Client: A tryptophan stands out at this site, on a helical target surface rich in leucine and isoleucine. The target is the fatty acid metabolism regulator protein from Pasteurellaceae: MQNNNDILKAQSPAALAEEYIVKSIWQDVFPAGSNLPSERDLADKIGVTRTTLREVLQRLARDGWLTIQHGKPTKVNNIWDAAGPNIIETLIALDMQSAPLIIDNMLSLRSKMSESYIYEAVKNSPQKSTALFAELEQLQNTAQDYTEFDYQLFRQFTVVANKPFYRLIFNSLKGVYQRIGLLFFKEKKHRELTKQFYLEMQQICLEGNADAVVDCIRKHNLRSSTYWKAILERLPQNLSD

The starting design is a 73-residue minibinder: MLRRLFRLTRRERRALARAALELARRGGDPYEVELYAFAYVMSGPPDPELTEEERAFLRAAARAAFREYFPPR

The predicted pose of the binder on its target:
């Protein structure tokens, strides 16, 4: 009987080769500007056919990790100069061990953005900021409703702050935010602790106490990071969906 | 499967790039310059209407933001 949980897939030889090479580039085992080992040596080391490896190398070159050179060794790119927008998604999809770091860094990105624009919202428009919490009493104790409330709260602070480019960036992250939020808010304990953040921030807004915003957000980020570590130790495969 | 972190249209990406460049020219908040550049760079290929100097600046600003939040391991 199957349920709605994600099903782990067996890793293909191509997926194995891709994971090994990407991790090795990321960890400087294959440094930027260096040459990869020969296709034969690399295929032997990974345990895949040369045909499979060649397909993987071509895909990684298309994505900006490598430069394939006719008759010469394949070169490792500086991903900052060549890689496109897919590097973070690739690392998440390929490396469950890297998922805690990437999610922790996404939380830090949210924290730093919101420290800036929530501070301004509370400083300049405390009554509009307070109004964002009007439906907090109606928040249902489900993962789905907490995820939606959390997303809209942070997004709406960008509107109150009159920061259209922050709003644009936050809108652009909606899909990732929803996936991460549903996973986090599965636990009732995480919903309860997050509600304490909402209540604390609501009080800060009521008092117009903008100077308390940064510490409130940083405390919430630290607690969230701690709970994420516990989640990810329990098989964090849900992010692949 | 490859998925983009930032889902932005071409027009939105251009608006972010122009905003970062304008903020930089006016001496605006360096954090905002770097954030806008980061969202632009990480959401798609270089915009052909920008000069090479502008593209290089945006890459450097995006790198600064990226290293802060997504350091290599």
């Amino acid at each position: 009987m199957q349920n709605n949980n994600d099903i782990l897939k067996a890793q293909s030889p191509a997926a194995l080769a891709e994971e090994y090479i990407v991790k090795s580039i990321w960890q400087d085992v294959f440094p930027a500007g260096s040459n990869l080992p020969s296709e034969r040596d690399l295929a032997d080391k990974i345990g895949v056919t040369r045909t499979t490896l060649r397909e993987v190398l071509q895909r990684l070159a298309r994505d900006g990790w490598l430069t394939i050179q006719h008759g010469k060794p394949t070169k490792v790119n500086n991903i900052w100069d060549a890689a496109g927008p897919n590097i973070i998604e690739t690392l998440i999809a390929l490396d469950m061990q890297s998922a805690p770091l990437i999610i922790d860094n996404m939380l830090s990105l949210r924290s730093k953005m919101s420290e800036s624009y929530i501070y301004e919202a509370v400083k300049n428009s405390p009554q509009k900021s307070t109004a964002l919490f009007a439906e907090l009493e109606q928040l249902q104790n489900t993962a789905q409703d907490y995820t939606e409330f959390d997303y809209q709260l942070f997004r709406q602070f960008t509107v109150v702050a009159n920061k259209p480019f922050y709003r644009l960036i936050f809108n652009s992250l909606k899909g990732v935010y929803q996936r991460i939020g549903l996973l986090f808010f599965k636990e009732k304990k995480h919903r309860e602790l997050t509600k304490q953040f909402y209540l604390e921030m609501q009080q800060i807004c009521l008092e117009g106490n903008a100077d308390a915003v940064v510490d409130c957000i940083r405390k919430h980020n630290l607690r969230s990071s701690t709970y994420w570590k516990a989640i990810l130790e329990r098989l964090p495969q849900n992010l692949s969906d | 499967m490859l998925r983009r972190l930032f889902r932005l249209t071409r027009r939105e990406r251009r608006a972010l790039a122009r905003a970062a460049l304008e903020l930089a020219r006016r001496g605006g908040d360096p954090y905002e310059v770097e954030l806008y550049a980061f969202a632009y760079v990480m959401s798609g290929p270089p915009d052909p209407e920008l000069t090479e100097e502008e593209r290089a600046f945006l890459r450097a600003a995006a790198r600064a933001a990226f290293r802060e939040y997504f350091p290599p391991r």

Consultant: The structures and binding effects here are all model predictions, so experiments might show something different. Each trial mutates the template, meaning the best binder so far, and is compared with it.

Client: What do A19L in helix 1 and E68D in helix 3 do?

Consultant: They are predicted to weaken binding. The binder's A19 rests against target F165, and its E68 forms a salt bridge with target K112. Leucine might crowd the ring, or aspartate fall short of the lysine, but the variant cannot be placed reliably. Neither mutation is kept.

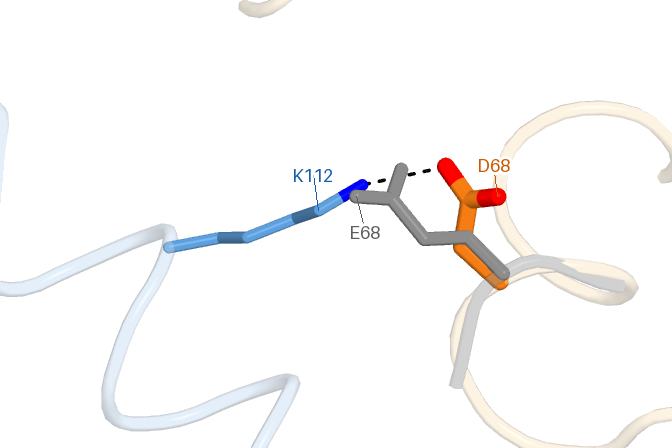
E68D beside target K112, with the old side chain gray, the new one orange and the target blue. Only one of the repeated predictions is pictured each time, with dashes for its possible hydrogen bonds; the description keeps to bonds found in a majority of the models.

Client: And R7K in the N-terminal loop, with Y31F in helix 2?

Consultant: This pair is predicted to be advantageous and enters the template. Lysine preserves the backbone hydrogen bond to target S172. Phenylalanine still lies against target K112 and Y166, and trades tyrosine's hydrogen bond to the M113 backbone for packing against that residue. The hydroxyl seems dispensable.

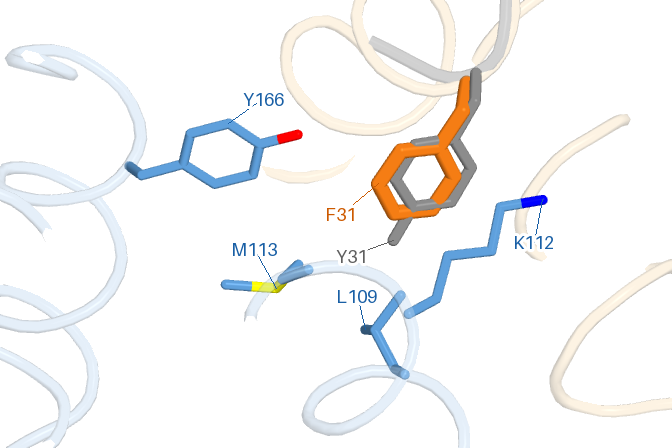
Y31F among target L109, K112, M113 and Y166.

Client: What about Y36L in helix 2 and F70S in the C-terminal loop?

Consultant: They are predicted to be severely damaging, so the template stands. Binder Y36 covers target F165 and I169, while binder F70 meets target I102, N105 and M106. No dependable pose emerges. Removing two rings from largely nonpolar patches is a plausible cause, though their shares are unknown.

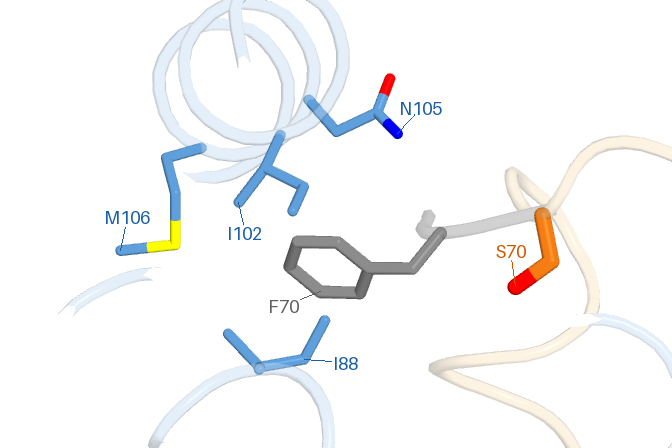
F70S near target I88, I102, N105 and M106.

Client: How do Y36T and M42V, both in helix 2, fare?

Consultant: The variant is predicted to bind far worse and is dropped. It alters the same tyrosine and a methionine that reaches target I88. Its placement is uncertain, but both replacements are shorter and beta-branched, which could cost reach and helix stability.

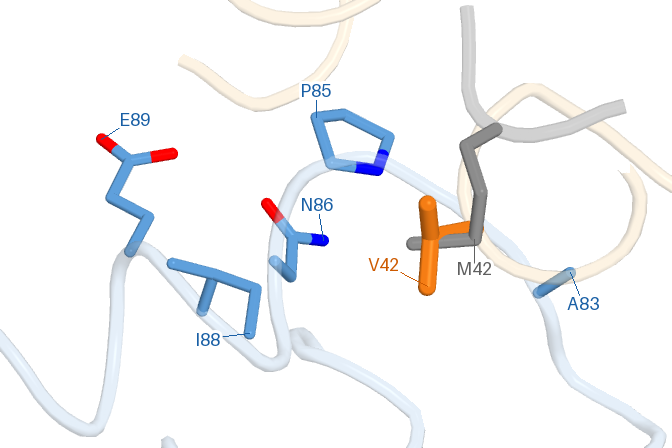
M42V near target P85, N86, I88 and E89.

Client: What happens with F31L and E32A in that helix?

Consultant: They are computed to be strongly unfavorable and are discarded. Leucine retains target K112 but loses M113 and Y166. Alanine gives up a salt bridge to target K163 and a hydrogen bond to Y166, which it now only grazes. The binder shifts, gaining contacts with target W80 and D81, while its L16 and L35 leave target I169.

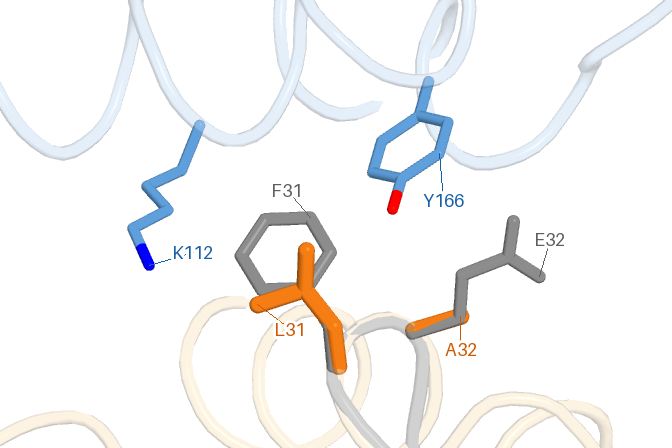
F31L and E32A beside target K112 and Y166.

Client: And Y69L with F70V, where helix 3 ends?

Consultant: Binding is predicted to weaken, leaving the template unchanged. Leucine keeps the backbone hydrogen bond to target N105 and the L109 contact, adding packing against N105 and S108. Valine touches target L101 in place of I102, N105 and M106. That suggests position 70 needs a large side chain, although neither substitution there comes alone.

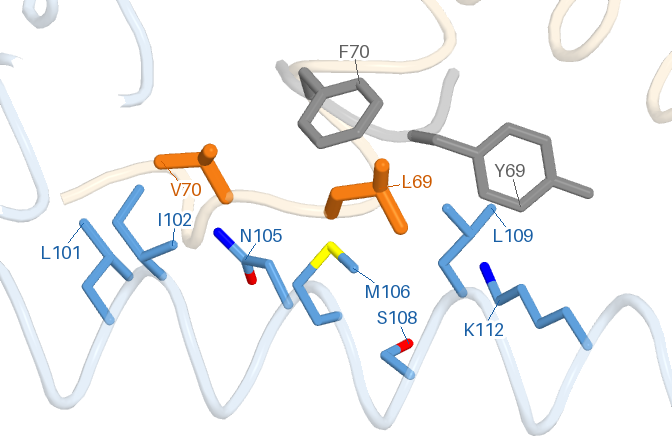
Y69L and F70V along target L101, I102, N105, M106 and L109.

Client: What of L8M in the N-terminal loop, with E32D?

Consultant: These are predicted to strengthen binding, and both carry forward. Methionine extends the packing from target S172 to L168 and I169. Aspartate keeps the salt bridge to target K163 and the hydrogen bond to Y166, so a shorter acid apparently suffices. The pose moves, and binder F31 loses target Y166.

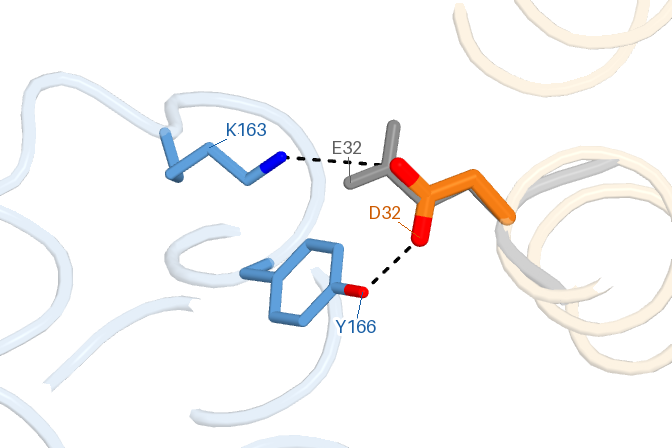
E32D with target K163 and Y166.

Client: How about L5S in that loop and R63Q in helix 3?

Consultant: They are predicted to be tolerated, with no clear gain, and are not adopted. Position 5 leaves target L173 and V176 for I88 and E89, hydrogen bonding to the latter. Glutamine rests on target W80 as arginine does. The new polar contacts may offset lost packing, including that of binder L16 against target L168 and I169.

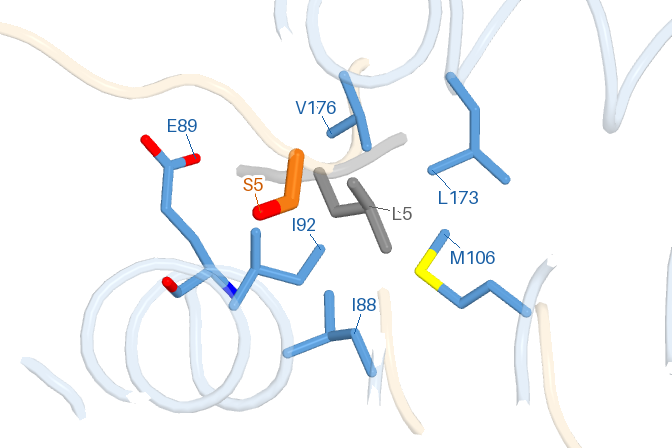
L5S among target I88, E89, L173 and V176.

Client: What do K7R and F31D give?

Consultant: That variant is inferior by the score and is set aside. Arginine retains the backbone bond to target S172, but aspartate has no lasting contact where phenylalanine meets target K112 and M113. A small charged group probably suits this patch poorly. The binder shifts and gains some packing elsewhere, while its F70 loses target I88 and M106.

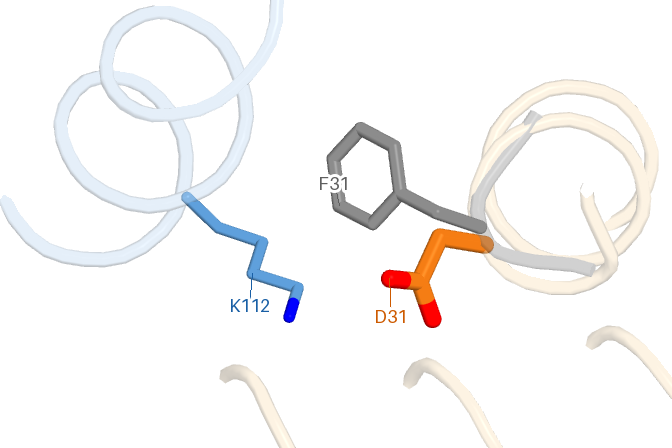
F31D near target K112.

Client: And R3K in the loop, with A39L in helix 2?

Consultant: Together they are predicted to be very damaging, and neither stays. Position 3 only brushes the target either way. Leucine touches target I169 as alanine does, but binder M8 and L16 both lose that residue, and M8 also loses target S172. The added bulk may displace its neighbors.

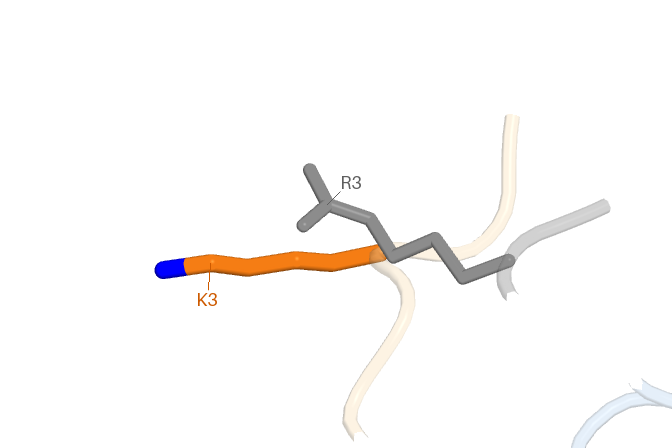
R3K, with no target residue close enough to draw.

Client: What about E12R in helix 1 and F38A in helix 2?

Consultant: The design is predicted to bind much worse, so the template holds. Binder E12 lies against target L168, binder F38 has no persistent target contact, and the variant has no trustworthy pose. These contacts do not explain so large a loss; perhaps the ring supports the binder's own fold.

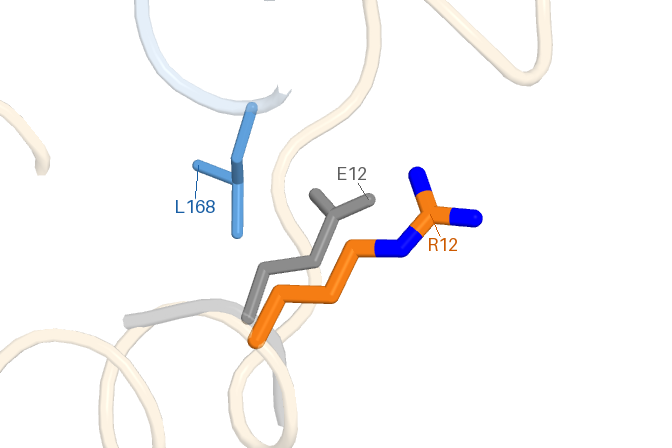
E12R beside target L168.

Client: How do F6S and R73Q, in the terminal loops, compare?

Consultant: They are computed to be about neutral and are not retained. Serine loses target I169 and L173 but takes over the backbone bond to S172 from binder K7. Glutamine merely skims target Q27 and D28. New packing of binder M1 against target A93, and binder A15 against target F165, may compensate.

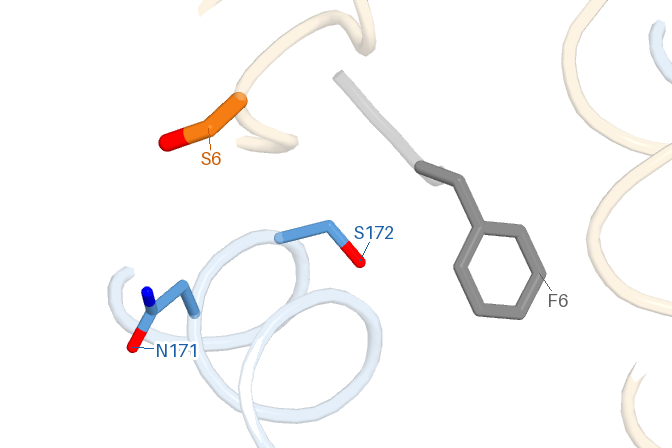
F6S near target N171 and S172.

Client: What follows from M1H at the N-terminus and V41D in helix 2?

Consultant: The pair is computed to be favorable and joins the template. Histidine has no stable contact, whereas methionine grazes target E89 and A93. Aspartate meets target P85, where valine has no steady partner. The pose shifts, bringing binder F38 onto target I88 and L109, and binder F6 onto target E89. The benefit may come from this reseating.

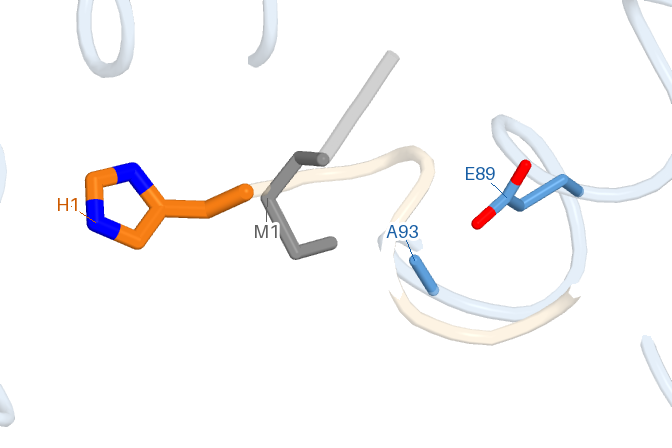
M1H near target E89 and A93.

Client: And R4G in the loop, with D41V?

Consultant: They are predicted to weaken binding and are rejected. Glycine loses a backbone hydrogen bond to target E89, and valine exchanges target P85 for a faint touch on I88. As the pose moves, binder L5 and F6 also leave target E89. This fits a useful aspartate at 41, but a more flexible loop could equally be responsible.

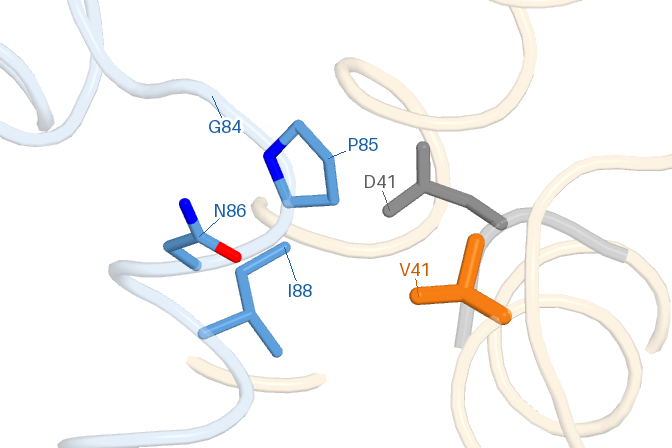
D41V beside target G84, P85, N86 and I88.

Client: What about L2R in the loop and L35M in helix 2?

Consultant: They are predicted to be tolerated, scoring about level with the template, which stays. Arginine replaces packing against target E18 and L94 with a salt bridge to E18 and a hydrogen bond to T90. Methionine keeps target L109, M113 and Y166 but loses I169. The gains and losses may cancel.

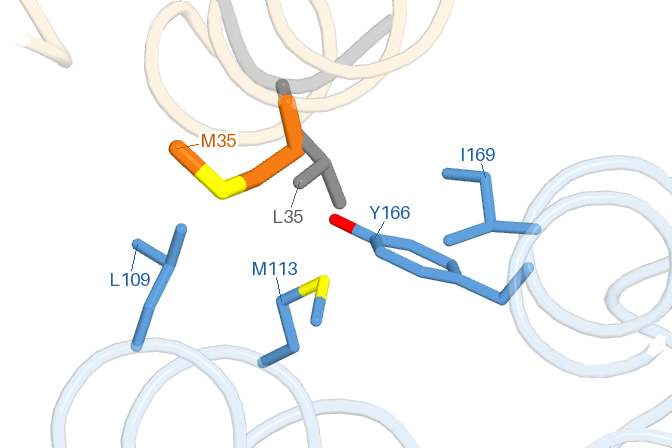
L35M among target L109, M113, Y166 and I169.

Client: Which design is best overall?

Consultant: The one carrying M1H, R7K, L8M, Y31F, E32D and V41D. It is predicted to bind far better than the start, with a confidently modelled interface: HLRRLFKMTRRERRALARAALELARRGGDPFDVELYAFAYDMSGPPDPELTEEERAFLRAAARAAFREYFPPR

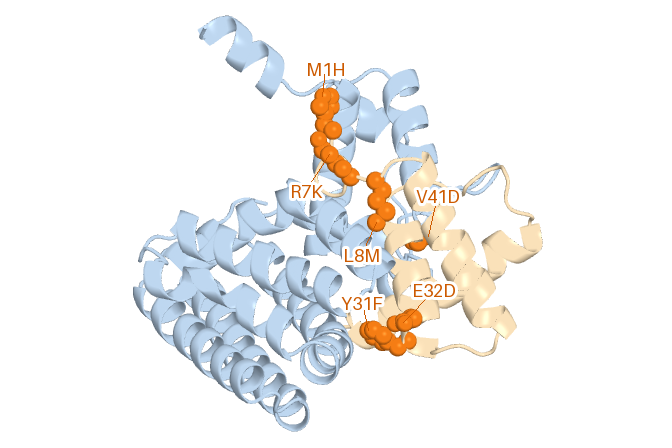
The final complex, with the target pale blue, the binder pale orange and side chains that differ from the start as orange spheres.

Client: So what does this target want from a binder?

Consultant: The predictions favor broad nonpolar coverage. In helix 2, binder F31 and L35 cover target L109 and M113, binder Y36 meets target F165 and Y166, and binder F38 and M42 cover target P85 and I88. Farther along, binder F66 lies against target W80, and binder F70 against target I102 and M106.

They also favor an acid at binder position 32 for target K163 and Y166, methionine at 8, aspartate at 41, and a loop whose backbone bonds to target E89 and S172. Binder positions 2, 5 and 6 seem able to trade packing for polar contacts.

The predictions argue against removing the rings at binder positions 31, 36, 38 and 70, or enlarging the alanines at 19 and 39. Since the mutations all come in pairs, each preference for a single position remains an inference.